The target is the ribosomal processing cysteine protease Prp from a Bacillota bacterium.

Target sequence: MIEIKVKRDNKGNPVNIEIQGHALFAPHGNDIVCAAVSVLTQTIIFALEDLVGLKLPVKMEEGYLLIAPPAKMGKEQEEKCHLLLETMLLGLEETAKAYPRYILFKD

Starting nanobody, numbered sequentially along the chain: QVQLQESGGGLVQAGGSLRLSCVASGRIGLANVMVWFRQAPGKERKFVAAILFFFINYAESVKGRFTISRDNAKNTVHLQMNSLKPEDTAVYYCHSYNPLTGEEYWGKGTQVTVSS

Here is the predicted structure of the unmutated complex.
Amino acid sequence: MIEIKVKRDNKGNPVNIEIQGHALFAPHGNDIVCAAVSVLTQTIIFALEDLVGLKLPVKMEEGYLLIAPPAKMGKEQEEKCHLLLETMLLGLEETAKAYPRYILFKD
Amino acid sequence: QVQLQESGGGLVQAGGSLRLSCVASGRIGLANVMVWFRQAPGKERKFVAAILFFFINYAESVKGRFTISRDNAKNTVHLQMNSLKPEDTAVYYCHSYNPLTGEEYWGKGTQVTVSS
């Protein structure tokens, strides 16, 4: 089971995105879902670094990923960062709808 | 085609440590699962550990003693093996597969021998 937890500020912007799970070499289908989550999350991290110029404080441990935007950003960077993070969450939400036994949004 | 080359095997006393490396000849895709398997003489090949980005899994027999890691910049996967036991003696194989395409690659293996 992959669990996704999103914390948002008063304006509705994501300030913490936690993804955790232990799914590799589990029952059939889990590796495909892990691959989808991996490609989606890494693509957004690359886009923030390479296209927006942001170094995200990404915390990564066994089965755990934390994505948080930097506290200080330029106005244009902030807009792009929020758009990219919402795009990632949209993709994860649609993936969870397709695979409800494999992905759970908490809260 | 991707070729996988293992290294770091050898002879070690029980309680010791070894670090295995697996170098890929080409870039491993974002969707590829990297896996360590092992095969003891006369036994079936058994799962040891797998990694895909932050997703990691271990066989129960190695959990807490072995650590899998991946260096995408070097196209390298490592298996840090601590607190080694004689039952860890096997040929260790590096494996890569893409769950989306079904493509897979195997290394030739590296021997690990743990003496008492």
């Amino acid at each position: 089971m992959i669990e996704i937890k999103v914390k948002r500020d008063n304006k509705g912007n994501p300030v913490n995105i936690e993804i955790q799970g232990h799914a590799l070499f589990a029952p059939h289908g889990n590796d495909i879902v892990c691959a989808a989550v991996s490609v989606l999350t890494q693509t957004i991290i690359f886009a923030l670094e390479d296209l927006v110029g942001l170094k995200l404080p990404v915390k990564m441990e066994e089965g755990y990923l934390l994505i948080a935007p930097p506290a200080k950003m330029g106005k244009e960077q902030e807009e792009k960062c929020h758009l990219l993070l919402e795009t990632m969450l949209l993709g994860l939400e649609e993936t969870a709808k397709a695979y409800p036994r494999y992905i759970l949004f908490k809260d | 085609q991707v070729q996988l080359q293992e290294s770091g095997g050898g002879l070690v006393q029980a309680g010791g440590s070894l670090r295995l490396s697996c170098v890929a000849s080409g870039r491993i895709g974002l969707a590829n699962v990297m896996v360590w398997f092992r095969q003891a003489p006369g036994k079936e090949r058994k799962f040891v550990a797998a990694i895909l980005f932050f997703f990691i899994n271990y066989a129960e027999s190695v959990k807490g003693r072995f650590t899998i890691s991946r260096d995408n910049a070097k196209n390298t996967v490592h298996l840090q093996m601590n607190s080694l036991k004689p039952e860890d003696t096997a040929v260790y194989y590096c494996h890569s597969y893409n769950p989306l395409t079904g493509e897979e690659y195997w290394g030739k293996g590296t021997q690990v021998t743990v003496s008492s």

Every structure and every effect on binding described here is a computed prediction, not a measurement.

In the first round, the starting nanobody is the reference. When introduced into this binder together, Pro99 to Phe and Glu104 to Ser, both in CDR3, are predicted to impair binding. Pro99 rests against the target's Asp31, Ile32 and Ala35, whereas Phe misses Ile32. Position 104 makes no lasting contact with either side chain. Elsewhere, the binder's Phe37, Phe53 and Leu100 each lose some packing, which suggests a wider disturbance, though the two substitutions cannot be judged separately. Neither is kept.

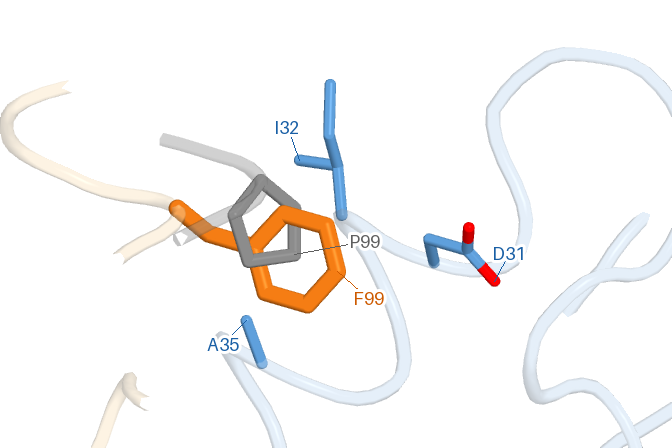
Pro99 to Phe beside the target's Asp31, Ile32 and Ala35, with the old side chain in gray, the new one in orange and target residues in blue. Here and below, any dashes link polar atoms that lie close in one sampled model; the description keeps to bonds found in a majority of the models.

Next is Gly29 to Pro, in CDR1. This variant's predicted affinity is about the same as the reference's. Neither residue holds a steady contact with the target, and the loop appears to tolerate the stiffer proline, although the binder's Leu100 slips off the target's Ala35. The reference stays.

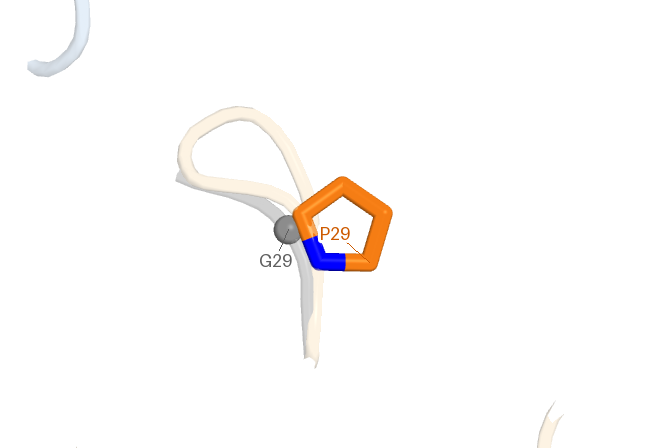
Gly29 to Pro, with no target residue near enough to be drawn.

Introduced together, Leu30 to Ile in CDR1 and Thr101 to Ser in CDR3 leave the computed affinity essentially conserved. Like Leu, Ile30 lies on Val39, Gln42 and Phe46 of a target helix and makes a backbone hydrogen bond with Ser38. It adds another with Gln42, to no evident benefit. Position 101 has no stable partner before or after. These conservative substitutions are not carried forward.

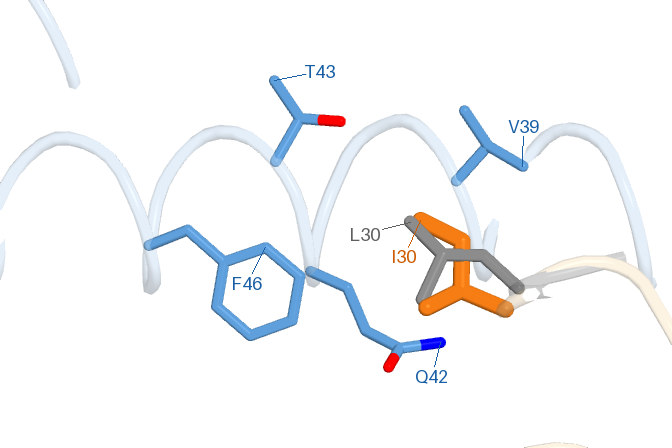
Leu30 to Ile, with the target's Val39, Gln42, Thr43 and Phe46.

Consider now the binder carrying Phe54 to Asp in CDR2, which is predicted to underperform the reference by a wide margin. Phe54 packs against the target's Ile19, Met60, Gly63, Tyr64 and Leu65, and its backbone hydrogen-bonds to that of Gly63. With Asp, no reliable bound structure emerges. A likely reason is that a charged group is costly to bury in so hydrophobic a site. Phe54 is retained.

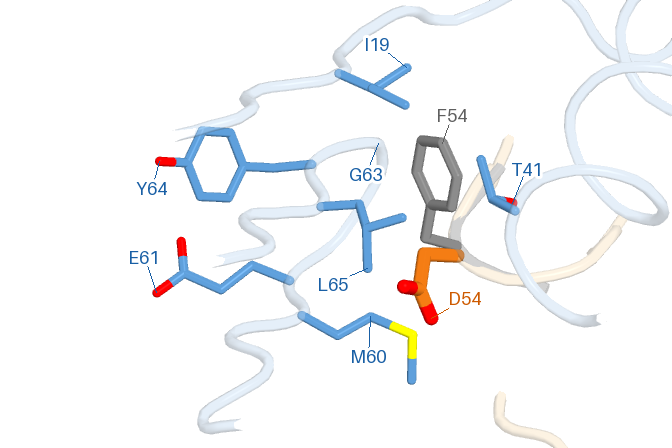
Phe54 to Asp, laid onto the earlier design's pose, near the target's Ile19, Met60, Gly63, Tyr64 and Leu65.

Relative to the reference, Phe54 to Ser is expected to bind far worse. Again the complex cannot be modelled with confidence, so there are no new contacts to read. Serine is uncharged, which means that charge cannot be the whole explanation at this position. What Ser and Asp both lack is nonpolar bulk to set against the target's Ile19, Met60 and Leu65. The reference is unchanged.

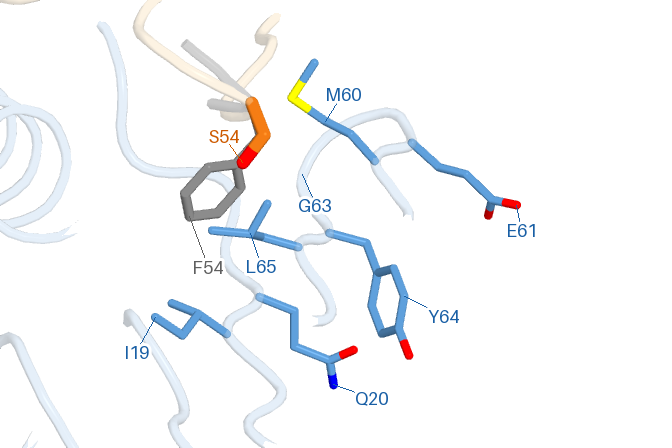
Phe54 to Ser, laid onto the earlier design's pose, near the target's Ile19, Met60, Gly63, Tyr64 and Leu65.

Grafting Leu100 to Phe onto the reference, in CDR3, improves its predicted grip on the target. Leu reaches only the target's Ala35, while the ring spreads over Ile32, Ala35 and Ala36. Alanines leave a helix face shallow and nonpolar, and a broad, flat side chain plausibly covers such a surface better. This variant becomes the reference.

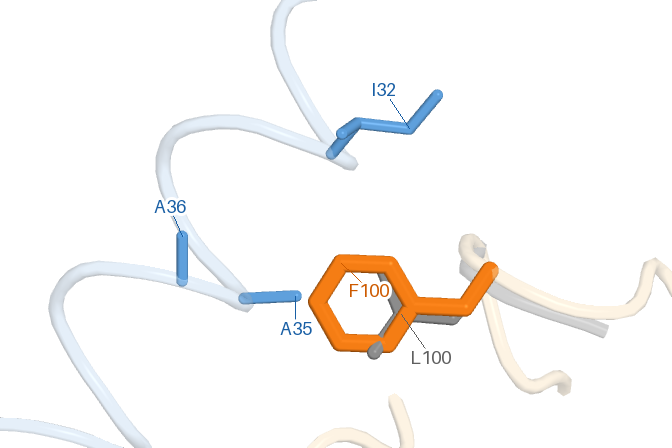
Leu100 to Phe, with the target's Ile32, Ala35 and Ala36.

When introduced into this binder, Ala50 to Ile in CDR2 impairs modelled binding. Both side chains touch the target's Leu24, so the added bulk finds no new partner. Meanwhile the binder's Val33 loses Leu24, and its framework residues Phe37 and Phe47 lose the target's Phe25. The branched side chain may be propping this target loop away from the binder. Ala50 stays.

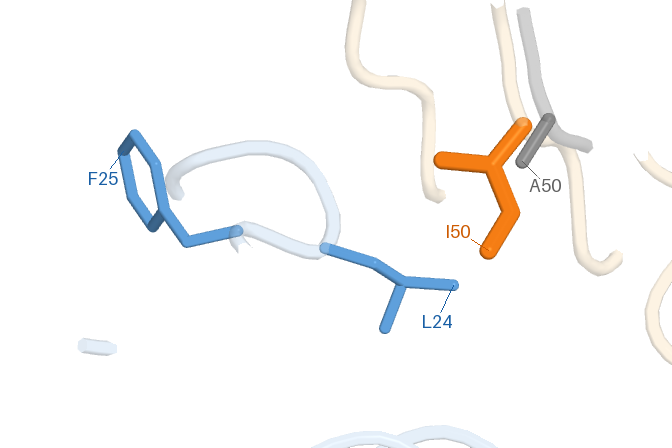
Ala50 to Ile, with the target's Leu24 and Phe25.

The following round tests Asn57 to Asp, also in CDR2. The variant's affinity is predicted to be higher than the reference's. Asn57 hydrogen-bonds to the backbone of the target's Leu24, while Asp bonds to the backbone of both Leu24 and Phe25 and also packs against Phe25. A carboxylate is well suited to accepting bonds from successive backbone NH groups, which may explain the gain.

The surroundings adjust too: the binder's Ala50 trades Leu24 for Phe25, and its Val33 and Phe37 let go of the loop. Those latter contacts thus seem dispensable. Asp57 joins Phe100 in the reference.

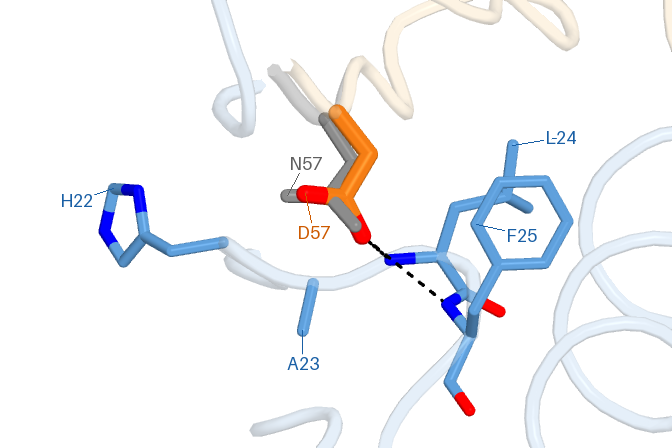
Asn57 to Asp, with the target's His22, Ala23, Leu24 and Phe25.

Introduced into CDR2, Phe55 to His gives a predicted affinity that is compromised. In the reference, Phe55 sits among the target's Ile2, Gly21, Cys34 and Val37. His keeps Ile2 and Cys34, touches Leu24 and hydrogen-bonds to the backbone of Gly21, but it loses Val37. The binder's Asp57 and Tyr97 also pick up contacts. Presumably these additions do not repay placing a smaller, polar ring in a nonpolar pocket, and Phe55 remains.

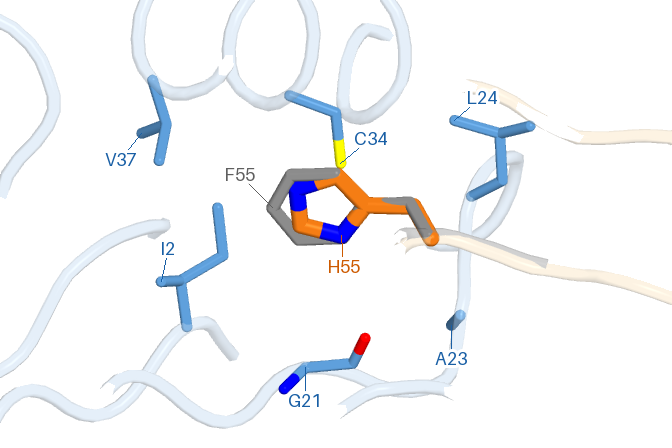
Phe55 to His, with the target's Ile2, Gly21, Leu24, Cys34 and Val37.

Take next the binder carrying Ile51 to Val in CDR2, which roughly matches the reference in computed binding. Either side chain only grazes the target's Leu24, so removing a methyl group changes little at the interface. The binder's Tyr97 gains packing against the target's Phe25 without apparent effect. The substitution is not adopted.

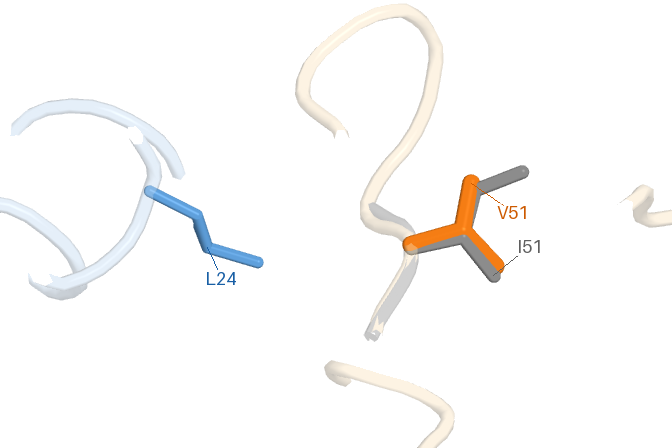
Ile51 to Val, with the target's Leu24.

Relative to the reference, Phe100 to Tyr is expected to bind about the same. The ring still lies on the target's Ile32 and Ala35, and Tyr makes hydrogen bonds to the backbone of Ile32 and Ala36. Packing on Ala36 is lost, however, as is the contact between the binder's Pro99 and Ala35. Gains and losses may cancel, and the aromatic ring appears to be what matters. Phe100 stays.

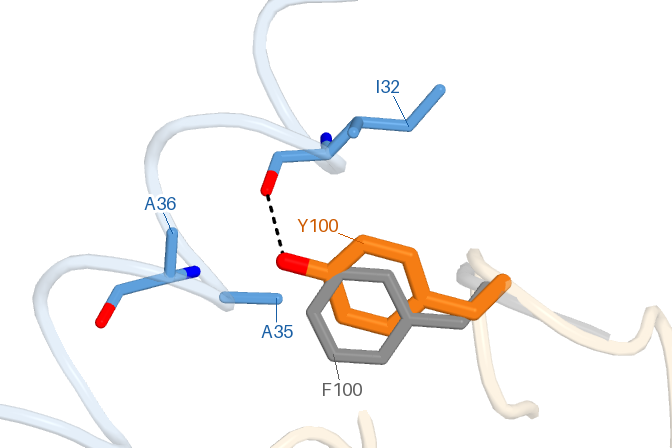
Phe100 to Tyr, with the target's Ile32, Ala35 and Ala36.

Grafting both Leu30 to Phe and Phe54 to Ile onto the reference tightens its modelled grip. Phe30 keeps the backbone hydrogen bond with the target's Ser38 and the packing on Val39 and Gln42, while exchanging Phe46 for Thr43. Ile54 preserves all the contacts of Phe54, including the backbone bond to the target's Gly63, so that site evidently does not require a ring.

Nearby, the binder's Phe53, Phe55 and Asp57 gain the target's Thr41, Leu24 and Ala23, respectively, as though CDR2 were seated more snugly. The credit belongs to the pair, and both substitutions enter the reference.

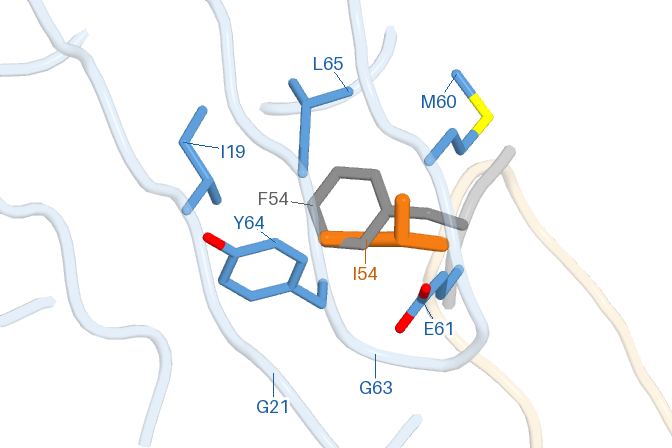
Phe54 to Ile, with the target's Ile19, Met60, Gly63, Tyr64 and Leu65.

When introduced together, Phe30 to Leu and Ile54 to Val are predicted to weaken binding. Leu30 returns from the target's Thr43 to Phe46. Val54 holds on to Met60, Gly63 and Tyr64 and keeps the backbone bond, but falls short of Ile19 and Leu65. An underfilled pocket would agree with the earlier rounds at position 54, yet the reversal at position 30 could equally be responsible. The reference keeps Phe30 and Ile54.

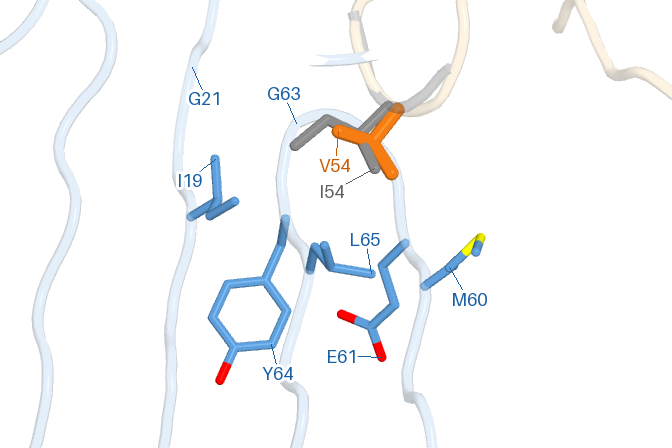
Ile54 to Val, with the target's Ile19, Met60, Gly63, Tyr64 and Leu65.

Another round combines Phe53 to Tyr in CDR2 with Pro99 to Val in CDR3. The variant's computed affinity is far lower than the reference's. Tyr53 touches the same target residues as Phe, namely Ser38, Thr41, Gln42, Met60 and Leu65, with no hydrogen bond to the target for its hydroxyl. Val99 loses the target's Asp31, and the binder's Phe100 comes away from Ile32 and Ala36. An unsatisfied hydroxyl, a displaced CDR3 or both could be at work. Neither substitution is kept.

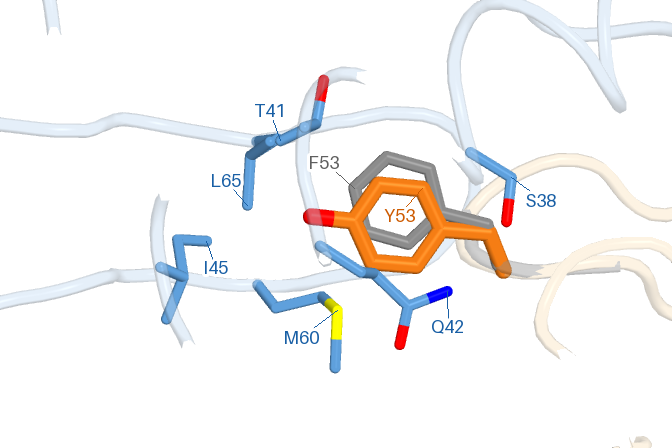
Phe53 to Tyr, with the target's Ser38, Thr41, Gln42, Ile45, Met60 and Leu65.

Introduced alone, Pro99 to Gly lowers the predicted affinity. Where Pro packs on the target's Asp31, Ile32 and Ala35, Gly merely brushes Ile32 and Ala35. A new contact between the binder's Phe100 and the target's Val39 does not compensate. This round isolates position 99, and suggests that proline supplies both a compact packing surface and a constraint on loop shape. Pro99 is retained.

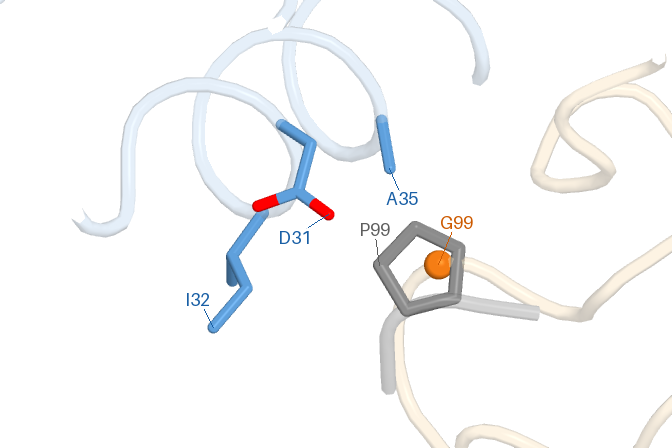
Pro99 to Gly, with the target's Asp31, Ile32 and Ala35.

Now consider the binder carrying Phe55 to Leu, which falls far below the reference in modelled binding. Leu still meets the target's Gly21, Leu24 and Cys34, but no longer reaches Ile2 or Val37. Hydrophobicity alone is therefore not enough. Since His also loses Val37, and is the less damaging replacement, the pocket seems to favor the shape and reach of a ring. The reference stands.

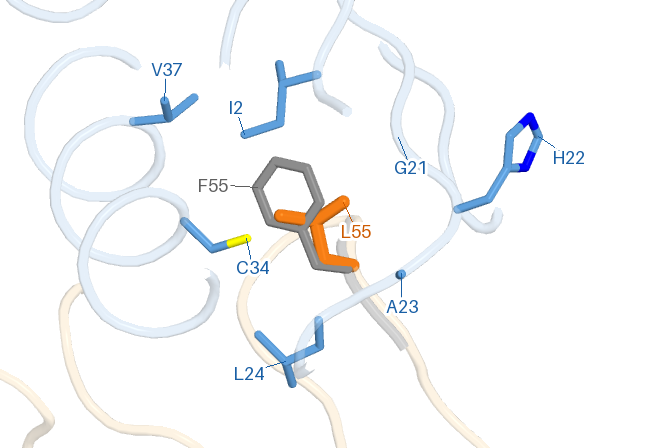
Phe55 to Leu, with the target's Ile2, Gly21, Leu24, Cys34 and Val37.

Relative to the reference, Tyr58 to Trp in CDR2 is predicted to bind about equally well. Tyr58 hardly touches the target's Glu62, whereas Trp forms a hydrogen bond with it. At the rim of an interface, such a bond probably just replaces one with water and yields little. Tyr58 stays.

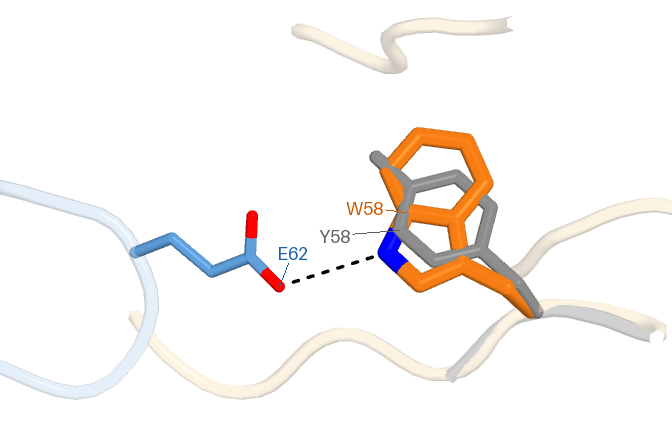
Tyr58 to Trp, with the target's Glu62.

Grafting Tyr97 to Ser and Pro99 to His onto the reference greatly loosens its predicted grip. Ser97 lacks the hydrogen bond that Tyr makes to the target's Asp31. His99 leaves Asp31 and Ile32, packs on the target's Asn30 and Ala35, and bonds to the backbone of the target's Gly29.

The pose shifts as well. The binder's Phe47 and Ala50 lose the target's Phe25, and its Leu52 loses Leu24, while its Val33, Phe47 and Phe55 find the target's Gly29, His28 and His22. This rearrangement appears to be a poor exchange, though it cannot be assigned to either substitution alone. Both are discarded.

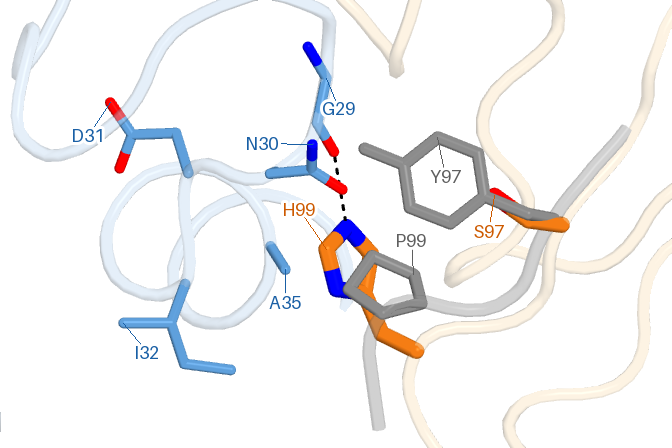
Pro99 to His and Tyr97 to Ser, with the old binder laid onto the new pose, near the target's Gly29, Asn30, Asp31, Ile32 and Ala35.

The best design overall carries Leu30 to Phe, Phe54 to Ile, Asn57 to Asp and Leu100 to Phe. It is predicted to bind far better than the starting nanobody, and its interface is modelled with confidence.

Final sequence: QVQLQESGGGLVQAGGSLRLSCVASGRIGFANVMVWFRQAPGKERKFVAAILFIFIDYAESVKGRFTISRDNAKNTVHLQMNSLKPEDTAVYYCHSYNPFTGEEYWGKGTQVTVSS

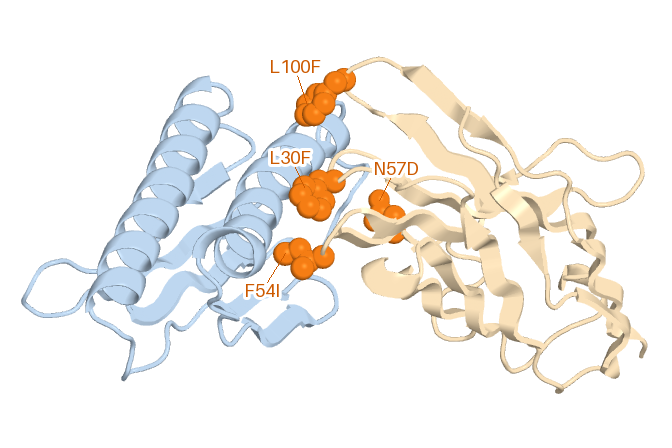
The whole final complex, with the target in pale blue, the binder in pale orange and the side chains that differ from the start as orange spheres.

The predictions favor a hydrophobic CDR2 at the heart of the interface, formed by the binder's Leu52, Phe53, position 54 and Phe55. Position 54 calls for a substantial nonpolar side chain, Ile or Phe, that reaches the target's Ile19 and Leu65 while its backbone pairs with Gly63. Position 55 does best with Phe, extending to the target's Ile2 and Val37. Against the target's Leu24 and Phe25, the preference is for a small residue at binder position 50 and for Asp at 57 to engage the backbone.

Along the target's helical surface, the models favor Pro at binder position 99 and an aromatic ring at 100. Position 30 accepts a large hydrophobic residue, with Phe favored in combination with Ile54. Tyr97, which bonds to the target's Asp31, and Phe53 are prudent to keep, although neither is tested alone.

The predictions argue against small polar or charged residues at 54, His or Leu at 55, added bulk at 50 and replacing Pro99. Extra hydrogen bonds bring little when they sit at the rim or come at the expense of nonpolar packing.